The target is a PAS domain-containing protein from Ferrovibrio: MQAYLEKAGVVDAFACEATMAPPGCWPDLQEPRFLHVLRHWAERRQSVDGKPGVRTPRSAIDPGAIRNCLPNVWIYQYLPDEDDFVCTLSGEGVNQAWGQSLIGKRVSSIMPAAIRDRVLLLYRSMLMMPAVQFSQRRILPNDGVTQSADRLIVPLSRDDGSPYGIFGVTIYHLGKQITFGDPRDIQGNVTFYDCNTLPQTLP

The starting binder is a 115-residue nanobody: QVQLVESGGGLVQAGGSLRLSCAASGFDTRMALTAWYRQAPGKEREWVAAIVEEFRITKYADSVKGRFTISRDNAKNTVYLQMNSLKPEDTAVYYCYVNTRGDYWGQGTQVTVSA

Structure prediction before any mutation:
């Protein structure tokens, strides 16, 4: 179990290929907690010339409005001088999955060296494009017991509109035993939604 | 020591094609967000296309979609912008941009499309 959960985000970044969704659509999300967080983010996007902006200010994220999601949410702040991210918020469900409290930890300090650069690239790319990211079926092949982590990530800004960091929701599932089959079932897929082309309407 | 050198600009007639190059040193373009921007006289700089090679992600501005293609050459650590079916409104200075440990811009290359 511990090895299977070791750095679920790590397997994610190491194994995944990404896809850019067609412009003008939201992710098709079935899990209510994902929808709740995405709607919260989308309605609070910084307004630019009467239109929704491409990121939401960190200061506009209201924990009270997403209370039911808090065990599963996390925030990483980008540290440009270090080319790294530091955790500034982490729900108890996320901490339990990692076996430690994540607040104050840097991505570079918790990720194995073999995949660290890919994780950092993923997070920087989402922040700087910017893009919403959704991923499913992150298989952690370890002992024949499938576990997965579904994840929604949205970009955040500072009050002045400059990039701040990323805000995520991770939901962990125990799954079926892994059998050899389609490699995509083992690696999972990541979809980017270009924030510049998201609908003006809410998800 | 990130350095970017654009090339491939020039004068071309409408309907023609050009390929811009952004040769990079000091980092691996596979592991960076790379983009092309352009700035026409009297206008603000605008985004044109972007690539994250490691994740096989590309995106394009609506004004160039279907006409322009961004790509990377592994051996040369170089990112390209293939511009087909050029129009006079594509006339601009084109800039290579990279996000890797900061924001880096090339010096720019002029593209002029005559009617």
């Amino acid at each position: 179990m511990q090895a299977y959960l070791e750095k679920a985000g790590v397997v994610d970044a190491f194994a995944c290929e990404a896809t850019m969704a067609p412009p003008g659509c939201w992710p098709d999300l079935q899990e209510p907690r994902f929808l709740h967080v995405l709607r919260h983010w989308a309605e609070r996007r910084q307004s630019v010339d009467g239109k929704p902006g491409v990121r939401t200010p960190r200061s506009a994220i209201d924990p009270g409005a997403i209370r039911n999601c808090l065990p599963n949410v996390w925030i990483y702040q980008y540290l440009p001088d270090e080319d790294d991210f530091v955790c500034t918020l982490s729900g108890e469900g996320v901490n339990q999955a990692w076996g430690q409290s994540l607040i104050g930890k840097r991505v570079s300090s918790i990720m194995p060296a073999a995949i660290r650069d890919r994780v950092l690239l993923l997070y920087r790319s989402m922040l700087m494009m910017p893009a919403v990211q959704f991923s499913q079926r992150r298989i952690l092949p370890n002992d024949g017991v499938t576990q997965s982590a579904d994840r929604l990530i949205v970009p955040l800004s500072r009050d002045d509109g400059s990039p701040y960091g990323i805000f995520g929701v991770t939901i962990y599932h125990l799954g079926k035993q892994i059998t050899f089959g389609d490699p995509r079932d083992i690696q999972g897929n990541v979809t980017f939604y270009d924030c510049n082309t998201l609908p003006q309407t809410l998800p | 020591q990130v350095q970017l050198v654009e090339s491939g600009g020039g004068l071309v007639q409408a309907g023609g094609s050009l390929r811009l190059s952004c040769a990079a040193s000091g980092f691996d373009t596979r592991m960076a967000l790379t983009a092309w921007y352009r700035q026409a006289p009297g206008k603000e700089r605008e985004w044109v296309a972007a690539i994250v090679e490691e994740f096989r992600i590309t995106k394009y501005a609506d004004s160039v979609k279907g006409r322009f293609t961004i790509s990377r050459d592994n051996a040369k650590n170089t990112v390209y912008l293939q511009m087909n079916s050029l129009k006079p409104e594509d006339t601009a200075v084109y800039y290579c941009y990279v996000n890797t440990r900061g924001d880096y811009w090339g010096q720019g290359t002029q593209v002029t499309v005559s009617a």

The site on the target centres on a helical stretch, where L121, L122, M128 and M129 offer a greasy surface beside charged D117, R118 and R124. Nearby are strand residues A18, T19, M20, F192 and D194, and an acidic patch at D81, E82 and D83. Numbering runs sequentially along each chain, without an antibody scheme.

All structures and outcomes here are computed, with effects on binding inferred from modelled complexes rather than measured. Each round is compared with the parent, the best design so far.

## Round 1: E54R

What happens when the binder's CDR2 glutamate becomes arginine?

Result: E54R is predicted to be strongly deleterious, and the nanobody finds no reliable pose. E54 rests against the target's L121 and R118, forming a salt bridge with the latter. Arginine probably turns that attraction into repulsion.

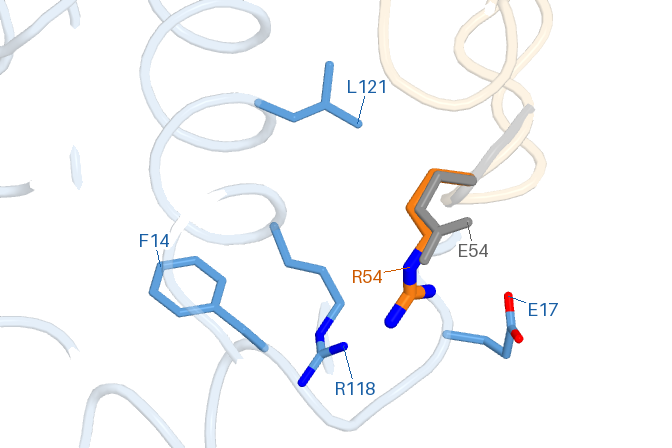
E54R near the target's R118 and L121, with the old side chain gray, the new one orange and target residues blue. The close-ups each come from a single predicted structure, whose polar contacts are dashed; the discussion ignores those that don't recur across predictions.

## Round 2: N99D

Can CDR3 take aspartate in place of asparagine?

Result: The modelled interface deteriorates sharply, leaving the docking uncertain. The binder's N99 lies against the target's M128. Aspartate is similar in size, so the likely problem is the cost of burying a charge beside methionine.

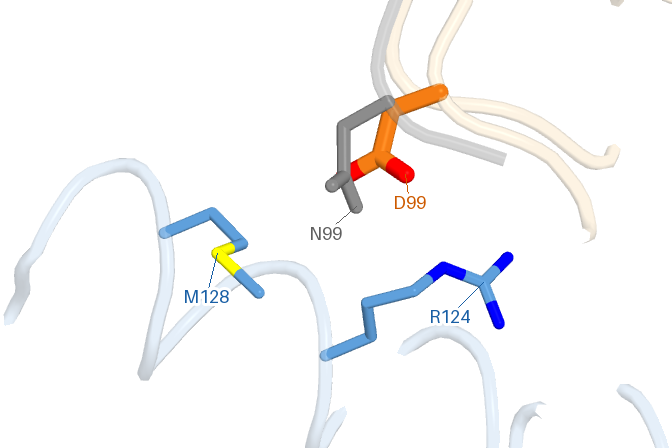
N99D with the target's R124 and M128.

## Round 3: I57M

How does flexible methionine compare with branched isoleucine in CDR2?

Result: I57M is predicted to be neutral. Methionine keeps the target's M20 and M129, trading A18 and T19 for S125 and F192. The binder's F55 also reaches F192, while its L33 leaves M128. Gains and losses seem to cancel, and the parent keeps isoleucine.

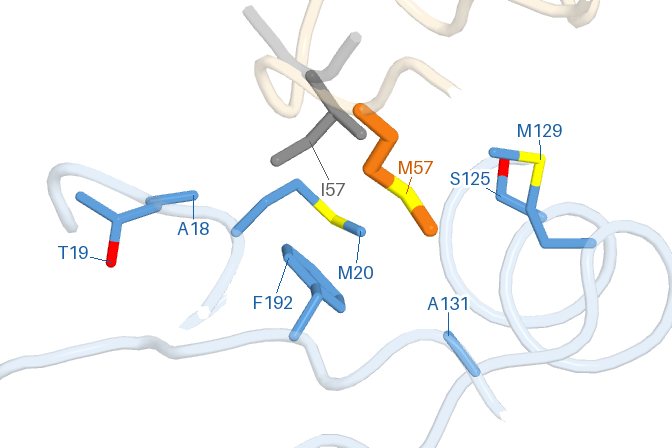
I57M among the target's A18, T19, M20, S125, M129 and F192.

## Round 4: I57S

What about serine at the same position?

Result: This replacement is predicted to diminish binding greatly, and no convincing complex forms. Small, polar serine presumably cannot cover the surface that isoleucine occupies on the target's A18, T19, M20 and M129.

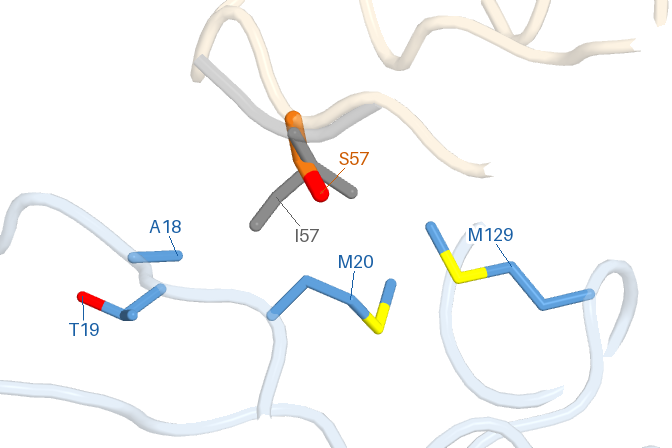
I57S overlaid on the parent's pose, with the target's A18, T19, M20 and M129.

## Round 5: M31S, F55L, R101K and G102N

How do replacements across all three CDRs fare together?

Result: The combination is predicted to be highly deleterious, with no dependable pose. In the parent, M31 touches the target's D117, R118 and L121, F55 covers A18, L121 and L122, R101 meets D83, and G102 has no lasting partner. Shrinking both side chains over L121 may remove too much packing, but no single replacement can be blamed.

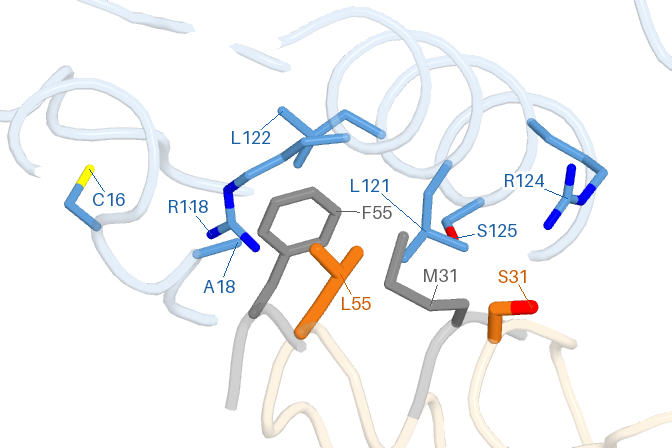
F55L and M31S around the target's A18, R118, L121 and L122.

## Round 6: R101Q

Can glutamine stand in for the CDR3 arginine?

Result: The modelled interface deteriorates severely, and the binder's placement becomes unclear. R101 lies against D83 in the target's acidic patch. Glutamine can hydrogen-bond but lacks the positive charge that probably suits this spot.

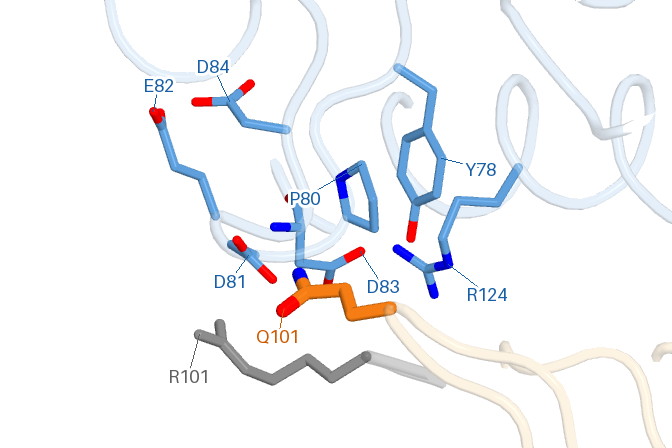
R101Q overlaid on the parent's pose, beside the target's D81, E82 and D83.

## Round 7: Y97D

What does aspartate do at the base of CDR3?

Result: Y97D is predicted to diminish binding. The binder's Y97 only grazes the target's M128. Aspartate makes no consistent contact, and the binder's I57 slips off A18. So marginal a contact hardly explains the result; tyrosine may help support the binding loops.

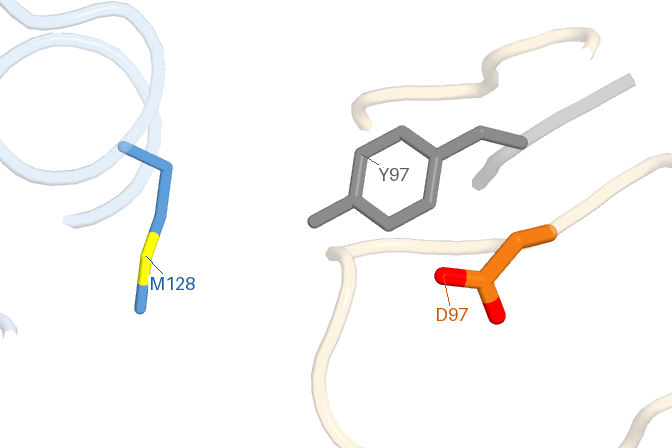
Y97D with the target's M128.

## Round 8: R101S

How does a short, polar side chain do at position 101?

Result: R101S is predicted to be strongly deleterious, and the model cannot settle on a pose. Serine gives up both arginine's reach toward the target's D83 and its charge. The missing charge, shared with glutamine, is the likeliest cause.

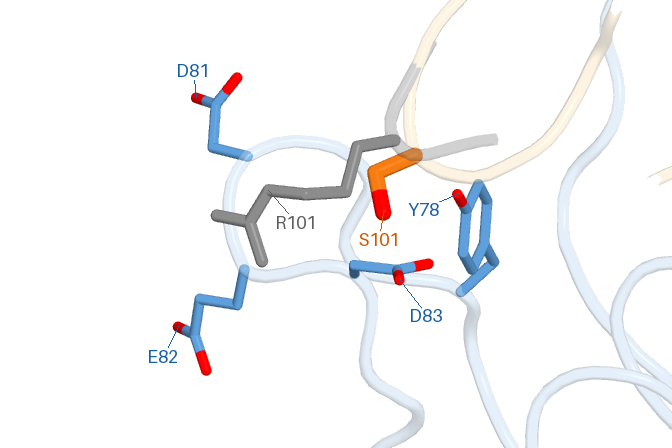
R101S overlaid on the parent's pose, near the target's Y78, D81, E82 and D83.

## Round 9: M31Y

What if the CDR1 methionine becomes aromatic?

Result: Predicted binding falls steeply, with no trustworthy arrangement of the chains. M31 fits against the target's D117, R118 and L121. A broad, rigid ring may be unable to follow that contour.

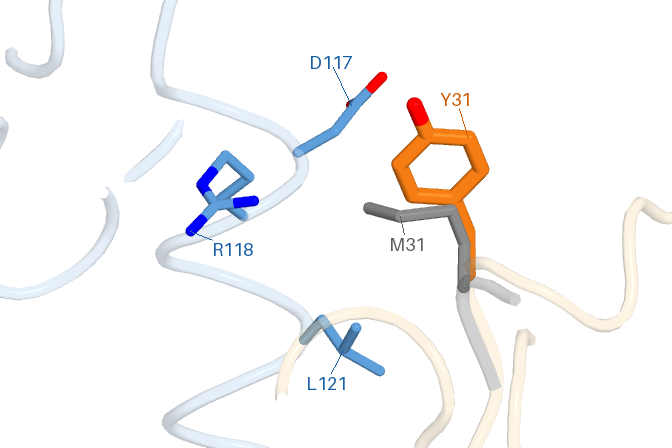
M31Y against the target's D117, R118 and L121.

## Round 10: R101K

What does lysine at position 101 do on its own?

Result: R101K is predicted to be beneficial and enters the parent. Like arginine, lysine lies against the target's D83 with a positive charge. The binder's R56 loses its salt bridge to E17, so the contacts do not explain the gain. The losses in round 5 now appear to involve the other replacements.

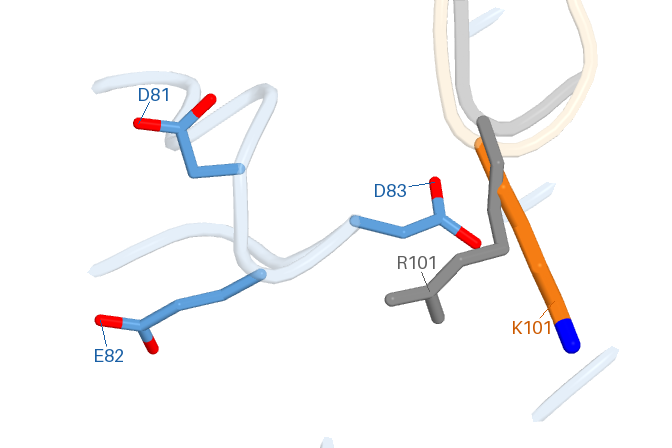
R101K beside the target's D81, E82 and D83.

## Round 11: K59N

What follows when a CDR2 lysine becomes asparagine?

Result: The modelled interface improves, and K59N is carried forward. Lysine touches the target's M20, hydrogen-bonds to the M129 backbone and forms a salt bridge with D194. Asparagine keeps M20 and hydrogen-bonds to D194, while the binder's I57 loses M129. A compact polar group may fit here more easily, even without a charge.

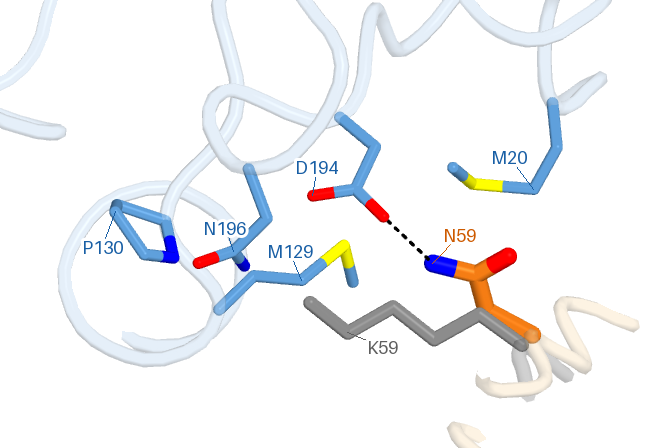
K59N with the target's M20, M129 and D194.

## Round 12: L33M, V52I, R56K and T100K

How does this set of replacements across the CDRs fare?

Result: Together they are predicted to boost binding, and all join the parent. The binder's M33 extends leucine's contact with the target's M128 to S125 and M129, and I52 adds S125 to valine's contact with L121. K56 drops arginine's on-and-off pairing with E17. K100 puts a positive charge near the target's R124, in place of threonine's backbone hydrogen bond to it.

Elsewhere, the binder's K101 gains a backbone hydrogen bond to D83, its I57 trades F192 for T19, and its N99 loses a hydrogen bond to R124. Fuller packing on the helix plausibly outweighs the costs, though no replacement is tested alone.

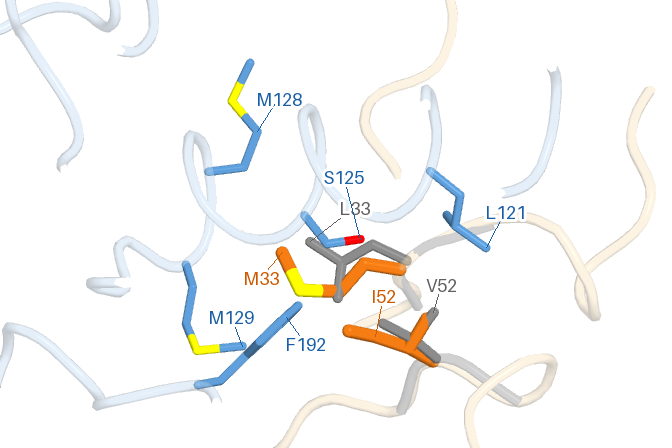
L33M and V52I against the target's L121, S125, M128 and M129.

## Round 13: N59Y

How does tyrosine do at position 59?

Result: N59Y is predicted to be highly deleterious. The ring lies on the target's M20 and M129 but loses the hydrogen bond to D194, a residue that both lysine and asparagine engage. The binder's I57 shifts from T19 to F192, F55 leaves A18, and K101 loses its backbone bond to D83. The extra bulk seems to displace the nanobody.

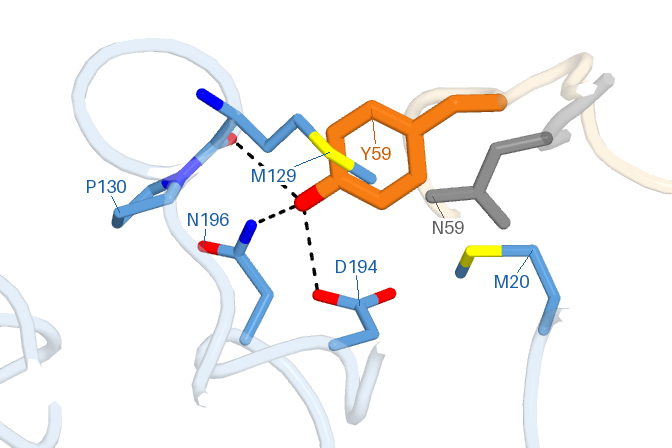
N59Y with the target's M20, M129 and D194.

## Round 14: E54G

What happens without a side chain at position 54?

Result: The modelled interface deteriorates greatly. Glycine makes a backbone hydrogen bond to the target's R118 but loses the salt bridge and the L121 contact. The binder's M31 gains a backbone bond to R124, while M33 loses S125 and K101 its bond to D83. With round 1, this suggests that glutamate's negative charge matters.

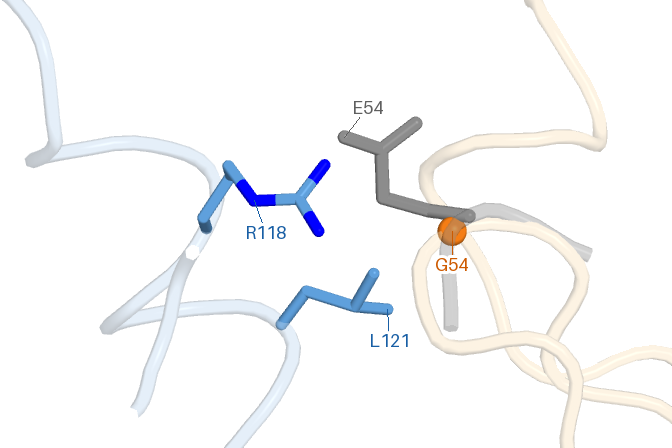
E54G beside the target's R118 and L121.

## Round 15: K101R

What does restoring arginine do in the current parent?

Result: K101R is predicted to be neutral, so lysine stays. Arginine still touches the target's D83 but loses the backbone bond to it and the E82 contact, while the binder's I57 gains F192. Lysine's earlier advantage seems to depend on the surrounding sequence.

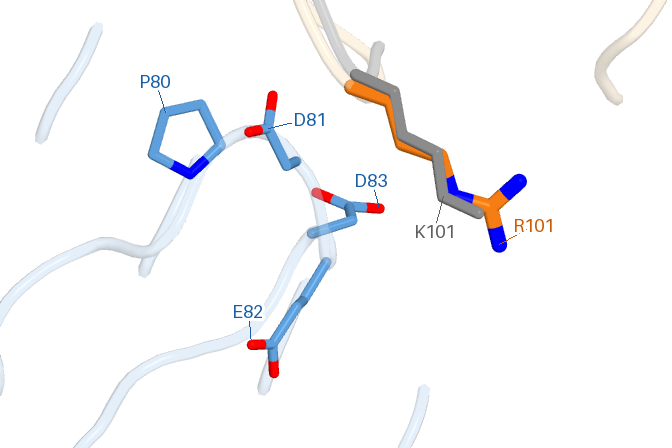
K101R near the target's E82 and D83.

## Round 16: I57F

How does phenylalanine compare with isoleucine at position 57?

Result: I57F is predicted to diminish binding sharply. The ring keeps the target's A18, T19 and M20 and adds M129 and F192. The binder's F55 gains C16, E17 and a backbone hydrogen bond with A18. However, its M33 loses M128, I52 loses S125, and E54 loses the R118 salt bridge. The nanobody appears to grip the strands at the expense of the helix.

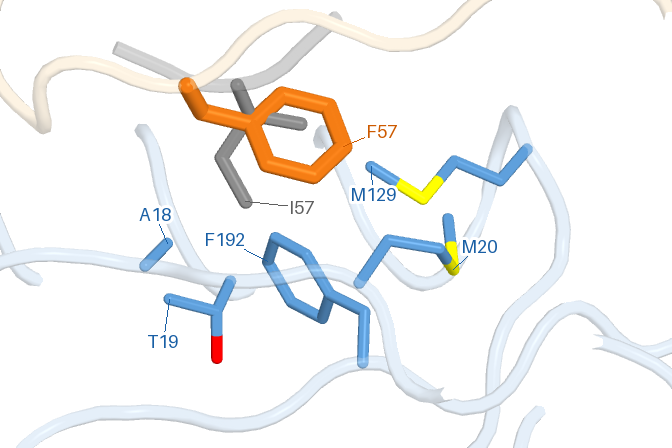
I57F among the target's A18, T19, M20, M129 and F192.

## What the target wants

The best design comes from round 12 and carries L33M, V52I, R56K, K59N, T100K and R101K. Its modelled interface is confident and far better than that of the starting design.

Its sequence is: QVQLVESGGGLVQAGGSLRLSCAASGFDTRMAMTAWYRQAPGKEREWVAAIIEEFKITNYADSVKGRFTISRDNAKNTVYLQMNSLKPEDTAVYYCYVNKKGDYWGQGTQVTVSA

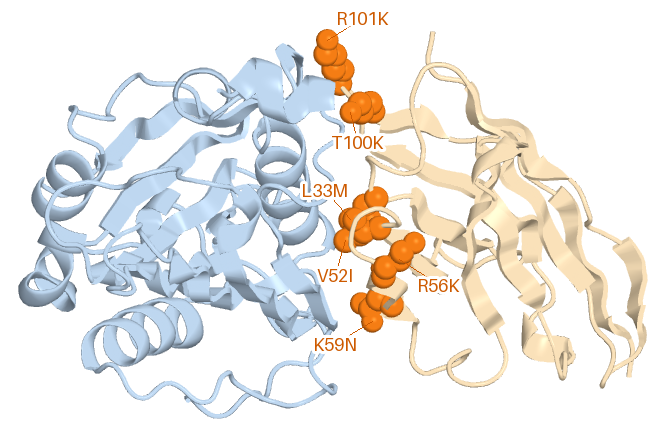
The final complex, with the target pale blue, the binder pale orange and side chains that differ from the start as orange spheres.

The predictions favor hydrophobic cover on the target's helix from L121 to M129, supplied by the binder's M31, M33, I52 and F55, though their individual shares are unresolved. Position 57 does best with a medium-sized hydrophobic side chain, isoleucine or methionine, against the target's M20.

Around that core, they favor glutamate at binder position 54 facing the target's R118, lysine or arginine at 101 facing D83, and asparagine at 59 bonding to D194. Neutral N99 suits the spot beside the target's M128 and hydrogen-bonds to its Y78.

The models argue against aromatic rings at binder positions 31, 57 and 59, serine at 57, aspartate at 97 or 99, and giving up the charge at 54 or 101. They also disfavor extra contacts that come at the cost of the hold on the helix.